The target is a protein-tyrosine-phosphatase from Pseudomonadota, or possibly one domain of it: MIHEVRPNLWIGSLQGASEALQKPHSSFTHAVSCIEICPRLRQGIVQLHIPVSDNPDESLLAHFQTVCEFINQAHQKQGKVIVHCEQGISRSAALIAAHLIQHEDMNVKQALLAVYSAKPAAKVNPWFVRDLVDWHQHHVLNS

The starting design is a 72-residue helical minibinder: QIDDDDFLALARLAAFLWKLMRRRNGGRYSEEVWEEFLRQARRKFPEYFEDDENIFRRLEENRDEFLEFFFF

Co-folded model of the target and the binder:
Amino acid sequence: MIHEVRPNLWIGSLQGASEALQKPHSSFTHAVSCIEICPRLRQGIVQLHIPVSDNPDESLLAHFQTVCEFINQAHQKQGKVIVHCEQGISRSAALIAAHLIQHEDMNVKQALLAVYSAKPAAKVNPWFVRDLVDWHQHHVLNS
Amino acid sequence: QIDDDDFLALARLAAFLWKLMRRRNGGRYSEEVWEEFLRQARRKFPEYFEDDENIFRRLEENRDEFLEFFFF
């Protein structure tokens, strides 16, 4: 299942993203795959692989800038982006929240609530919320 | 209600609580894990307990909201 969080910015599970990308005339152009092993998606999709597992010893902090740049560059070309992990619950939600913090000047609470409003089943694990707090702090200092 | 000024500290406390839940009770919340969390948090984050109106006191007063936002 996939959900739209912002214009041309979608969240999904691996299965949901794969199904959406395989549809005839799919308008998706870019994918962020936050999952241990890079999945094979539709040929021609511009894919960014973030090899992070969903466990408390992992961190997304080092990847937030790269993901934000990827989404921004895709949108500059009028691209449609799907951000997914295995279940579409924690990792993908954290990456989208990081983008909202940088792009829309949101704090962490605002960014999480925006993602949860679009996908109520989403729940960012506390160790990734800690990463988002650090990311927001970097954003405030560099603004 | 989670105070925006407290959010950074609460997120770090939530990450710490999650680590204890994983170590002690297979990732499950319990009252025993909560009590252990309170004991260990005093040692791990002493700066959060320095004032009369500290975040630890507000956390205890708003435990259900904290748990709902970060865990349930």

The site on the target is mostly helical. One stretch supplies V108, K109, L112, L113 and Y116, and another supplies P126, W127, V129, R130, V133, D134, H136 and Q137. Loops add P56, D57, K123 and V124, completing a surface that mixes greasy side chains with charges of both signs. All structures and binding effects here are computed rather than measured, so they could be mistaken.

Every replacement is made in the binder. Each mutant is built from the baseline, the best design so far, and compared with it. The baseline begins as the starting design, which has no reliably predicted position on the target.

The first mutant combines R22Q with F69N and is expected to be a weaker binder. It removes a positive charge from the binder's helix 1 and trades an aromatic ring in helix 4 for a small amide. Neither version can be placed on the target with confidence, so contacts cannot explain the difference. The starting design stays.

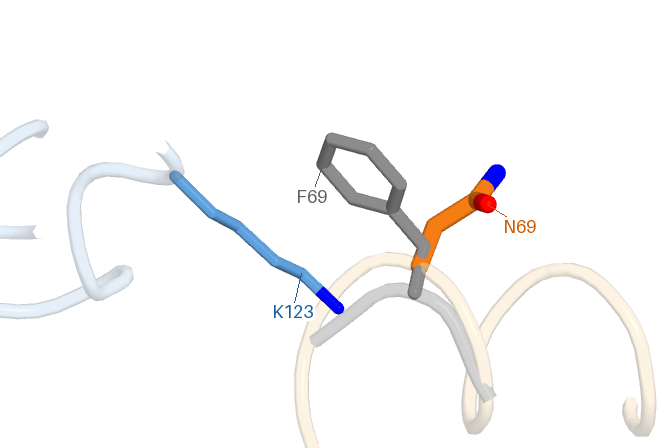
F69N near target K123, with the old binder laid onto the new pose, the old side chain in gray, the new one in orange and the target residue in blue. Only one of the repeated predictions is pictured each time, with dashes for its possible hydrogen bonds; only those that persist from model to model count as bonds in the text.

With L8E, the modelled interface improves. Where the leucine version has no dependable pose, the glutamate in helix 1 rests against target V133 and hydrogen-bonds to target H136. Glutamate plausibly suits this mixed patch because its carbon stem can cover the valine while its tip reaches a polar partner. L8E enters the baseline.

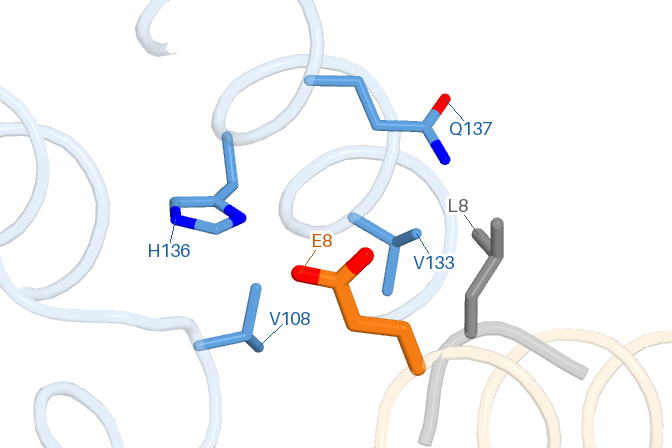
L8E with target V108, V133, H136 and Q137.

A9K and W18Y, both in helix 1, are together predicted to stabilize the complex. Binder position 9 has no lasting contact with the target as either alanine or lysine, and Y18 lies against target P56 and W127 just as the tryptophan does. A smaller ring seems sufficient for this patch, but the unchanged contacts do not reveal which replacement helps. Both are carried forward.

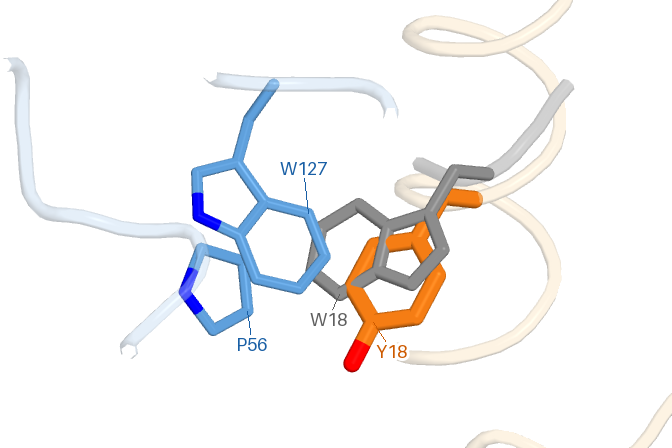
W18Y beside target P56 and W127.

Pairing F7P with F69W is strongly disfavored by the calculation. In the baseline, binder F7 nestles against target V108, K109 and V129, while binder F69 covers target L112 and Y116 and makes a backbone hydrogen bond to target K123. The mutant no longer has a trustworthy pose. Proline may disrupt helix 1, since it lacks the backbone hydrogen that helices use, and tryptophan may be too bulky for its spot on helix 4. Their effects cannot be separated, and neither is kept.

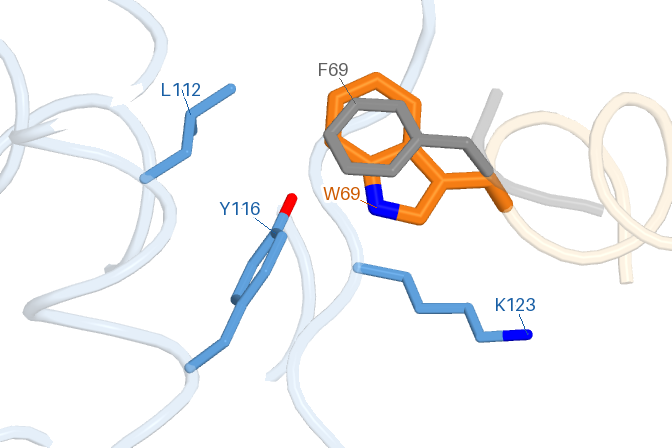
F69W with target L112, Y116 and K123.

R12K with Y29L leaves predicted binding about the same. On helix 1, R12 forms a salt bridge with target D134 and a hydrogen bond to target Q137. Lysine keeps the bridge, loses the hydrogen bond and leans on target R130 and V133, which suggests that the positive charge is the useful shared feature. Binder position 29, in a loop, makes no consistent contact either way. The baseline is unchanged.

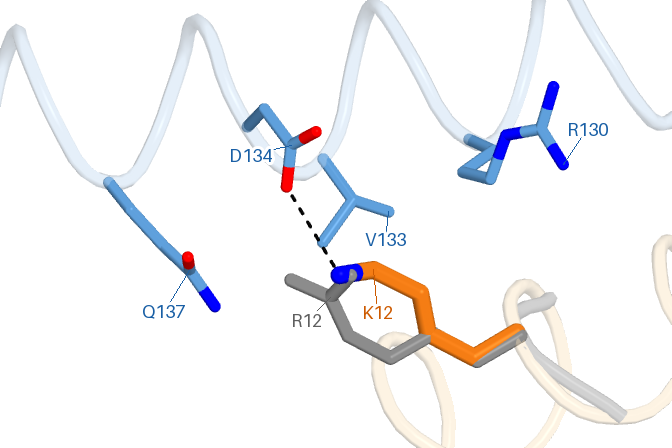
R12K among target R130, V133, D134 and Q137.

F69T on its own is predicted to destabilize the complex. The backbone hydrogen bond to target K123 survives, but threonine gives up the phenylalanine's packing against target L112 and Y116. A short, polar side chain probably cannot cover that hydrophobic surface, a reading that also fits the earlier mutant containing F69N. The binder keeps F69.

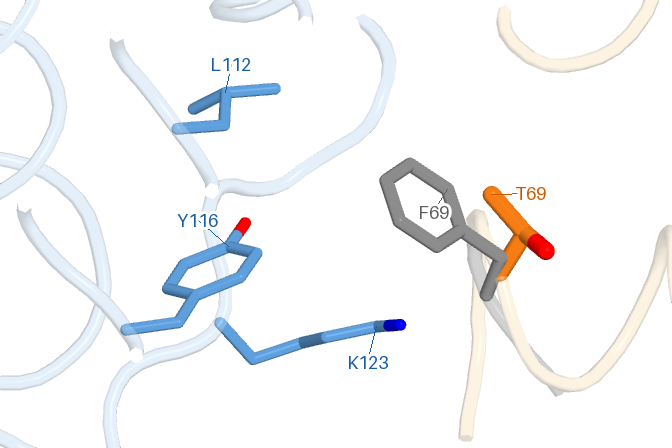
F69T alongside target L112, Y116 and K123.

The calculation is essentially indifferent to D4E. Near the start of helix 1, the aspartate forms a salt bridge with target K109, whereas the longer glutamate hydrogen-bonds to target N107. One polar interaction appears to compensate for the other, and D4 remains in the baseline.

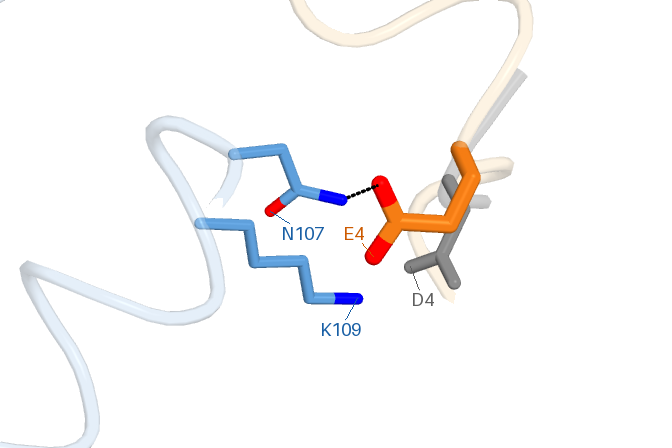
D4E with target N107 and K109.

The mutant carrying D3N and K19E is expected to be a stronger binder. Neither loop position 3 nor helix 1 position 19 holds a steady contact with the target before or after, so direct interactions do not account for the gain. Reversing the charge at 19 might suit nearby positive charge on the target, though that is conjecture and D3N could matter too. Both join the baseline.

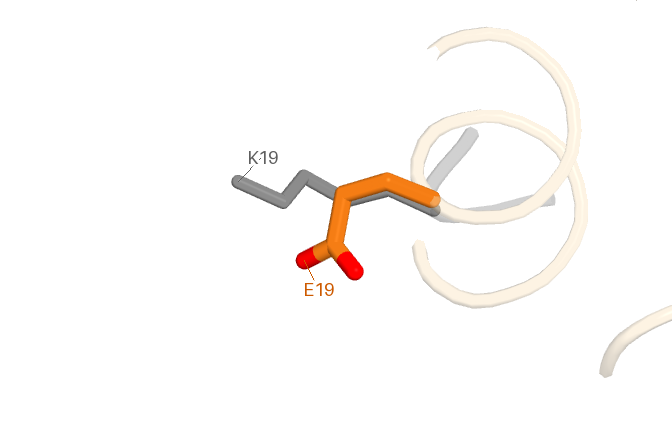
K19E, with no target residue close enough to be drawn.

Combining Y29L with E68D makes no appreciable difference to the modelled interface. Binder position 29 again has no regular partner on the target. Position 68, in helix 4, makes a backbone hydrogen bond to target K123 with either acid, and such a bond need not depend on side-chain length. This pair is not adopted.

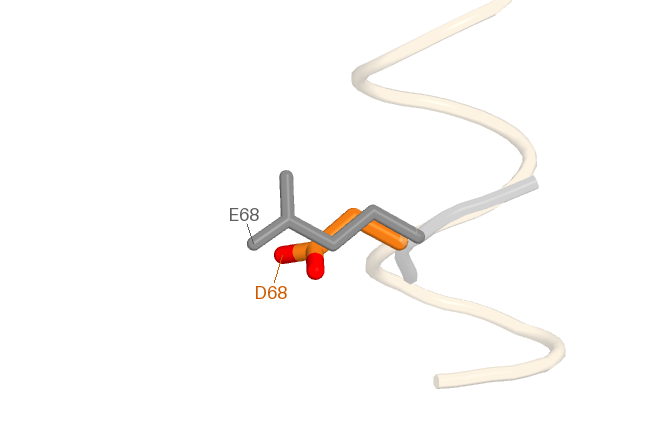
E68D, with no target residue within drawing distance.

With A14G and F70Y, the modelled interface deteriorates sharply. Binder position 14 only grazes target P126, whether alanine or glycine. F70, in helix 4, brushes target P126 and V129, and the tyrosine settles more fully against V129. These modest shifts do not explain so large a loss. Glycine may loosen helix 1, or the new hydroxyl may sit somewhere too greasy for it. Both replacements are discarded.

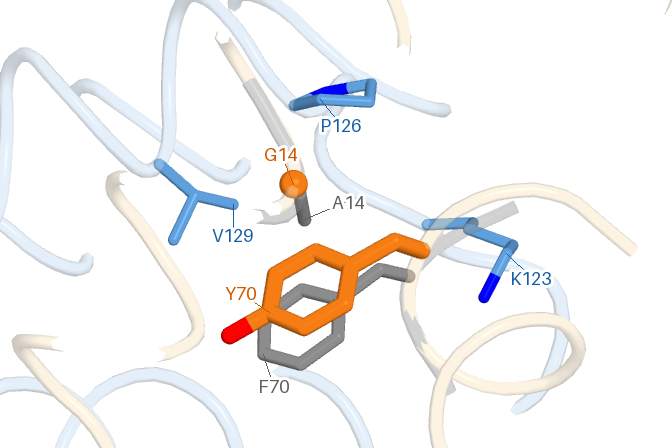
F70Y and A14G with target K123, P126 and V129.

A15W is disfavored by the calculation. The alanine in helix 1 sits against target R130, and tryptophan reaches target W127 as well. Elsewhere, however, binder R12 loses its salt bridge with target D134. The large ring may nudge the helix out of position, so that extra packing comes at the price of a charge pair one turn away. A15 stays.

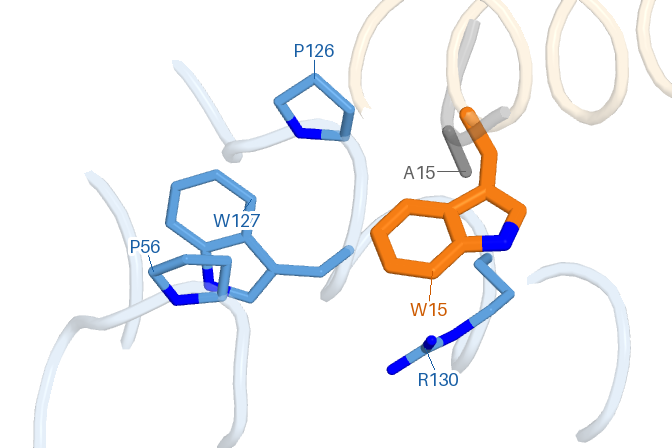
A15W among target P56, P126, W127 and R130.

E8L and Y18W, which restore two starting residues, are predicted to destabilize the complex greatly. Leucine still touches target V133 but cannot make the glutamate's hydrogen bond to target H136. Tryptophan keeps target P56 and W127 and adds P126. Since L8E alone is favored earlier, losing the glutamate is a likely contributor, although the share due to position 18 is unknown. The baseline retains E8 and Y18.

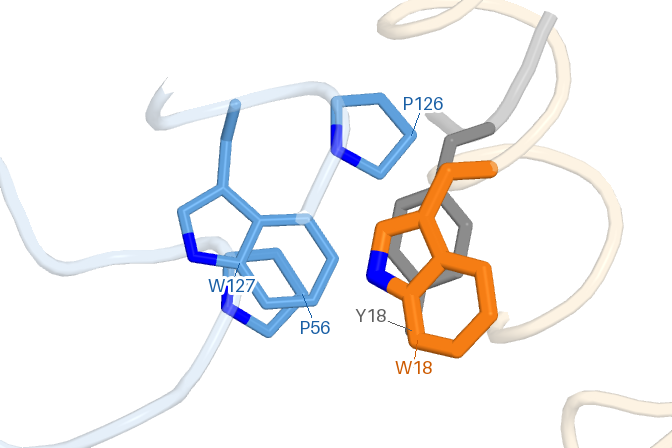
Y18W beside target P56, P126 and W127.

F7M gives what is expected to be a weaker binder. In this baseline the phenylalanine contacts target V108, K109 and L112, while methionine exchanges L112 for V133. The effects spread along helix 1: binder D4 gains packing with target N107, and binder A11 with target V129 and R130. Meanwhile, the salt bridge from D4 to target K109 disappears, as do the hydrogen bonds from binder E8 to target H136 and binder R12 to target Q137. The rigid ring may seat the helix so that these polar groups line up. F7 is retained.

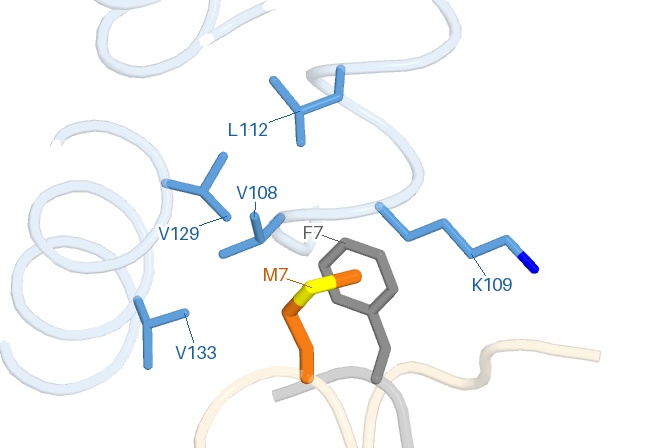
F7M with target V108, K109, L112, V129 and V133.

Predicted binding holds level when L20I and R22W are made together in helix 1. Position 20 has no persistent target contact in either form. Arginine at 22 lies against target P56 and pairs with target D57, whereas tryptophan keeps only the proline contact. That salt bridge may contribute little, or the new side chains may make up for it. The baseline stands.

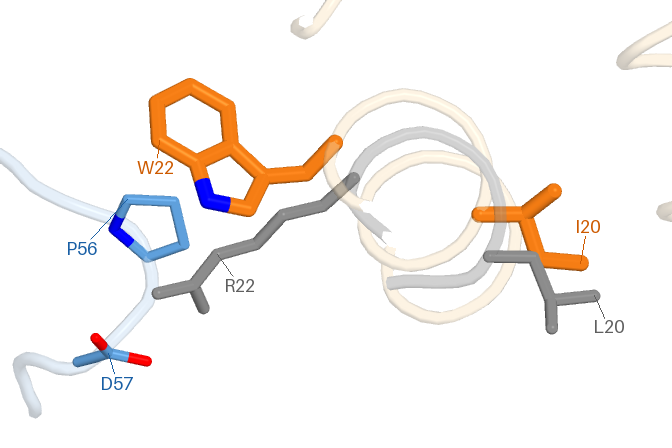
R22W and L20I with target P56 and D57.

Q40E together with E68D is favored by the calculation. Position 40, in the binder's helix 2, has no stable target contact before or after, and position 68 keeps its backbone hydrogen bond to target K123. The new interaction appears elsewhere, as binder E19 forms a salt bridge with target R130. The benefit may therefore be indirect. E68D also occurs in an earlier neutral pair, which hints at a role for Q40E, but neither is tested alone. Both pass into the baseline.

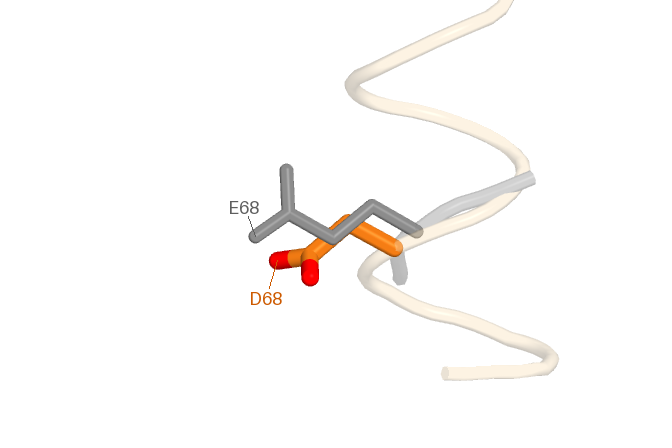
E68D in close-up, with no target residue near enough to show.

When F7M is combined with E19Y, the modelled interface deteriorates badly. Tyrosine loses the salt bridge to target R130 and finds no steady partner. Methionine keeps the phenylalanine's contacts with target V108 and K109 and adds V133. As with F7M alone, binder D4 and A11 gain packing while the polar links from D4, E8 and R12 to target K109, H136 and Q137 break. The larger penalty here is consistent with a useful E19 bridge, though the two mutants start from different baselines. Neither replacement is kept.

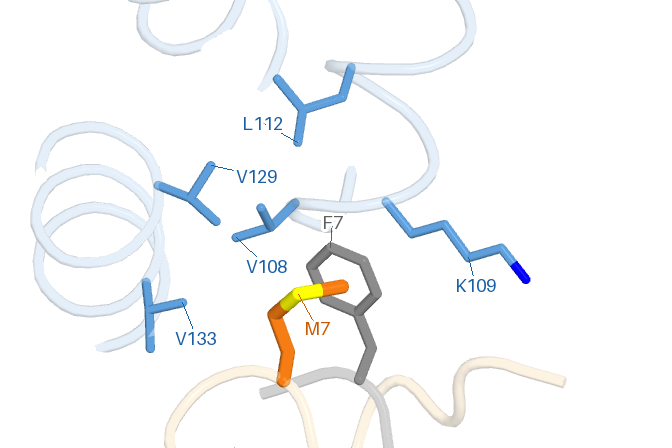
F7M surrounded by target V108, K109, L112, V129 and V133.

F45P and F72N, both in binder loops, are predicted to destabilize the complex. Position 45 has no sustained target contact with either residue, and position 72 only skims target K123 in both versions. Yet the bridge between binder E19 and target R130 is lost. One or both phenylalanines may support the binder's own shape, but the local contacts cannot settle this. The pair is dropped.

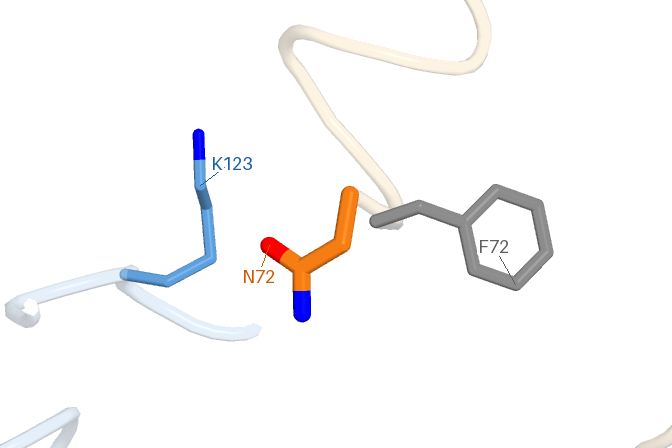
F72N near target K123.

The best design overall carries D3N, L8E, A9K, W18Y, K19E, Q40E and E68D. It has a confidently modelled interface and is expected to be a much stronger binder than the start.

Its sequence is: QINDDDFEKLARLAAFLYELMRRRNGGRYSEEVWEEFLREARRKFPEYFEDDENIFRRLEENRDEFLDFFFF

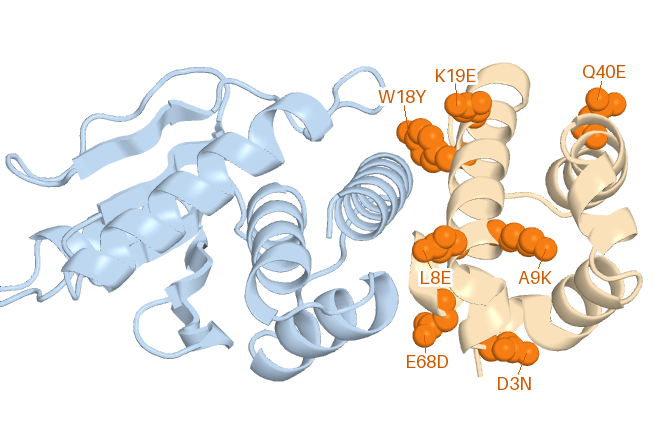
The whole final complex, with the target in pale blue, the binder in pale orange and the side chains that differ from the start as orange spheres.

Against this target, the predictions favor a long helix that combines aromatic packing with well-placed charges. On the binder's helix 1, they prefer phenylalanine over methionine at 7, against target V108 and K109, and glutamate over leucine at 8, where it meets target V133, H136 and Q137. Small alanine suits position 15 beside target R130, and tyrosine at 18 covers target P56 and W127. The charges complement the surface: binder D4 and E19 face target K109 and R130, while binder R12 and R22 face target D134 and D57. Positions 4 and 12 appear to accept another residue of the same charge, and the bridge at 22 seems dispensable.

Helix 4 provides the other foothold, with backbone hydrogen bonds from binder positions 68 and 69 to target K123, F69 against target L112 and F71 against target P126. The calculations discourage a small polar residue at 69 and a bulky tryptophan at 15. Paired replacements also advise caution with proline or glycine in helix 1, larger rings at 69 and 70, and removal of the loop phenylalanines. Above all, the predictions favor keeping helix 1's polar interactions intact over adding packing at their expense.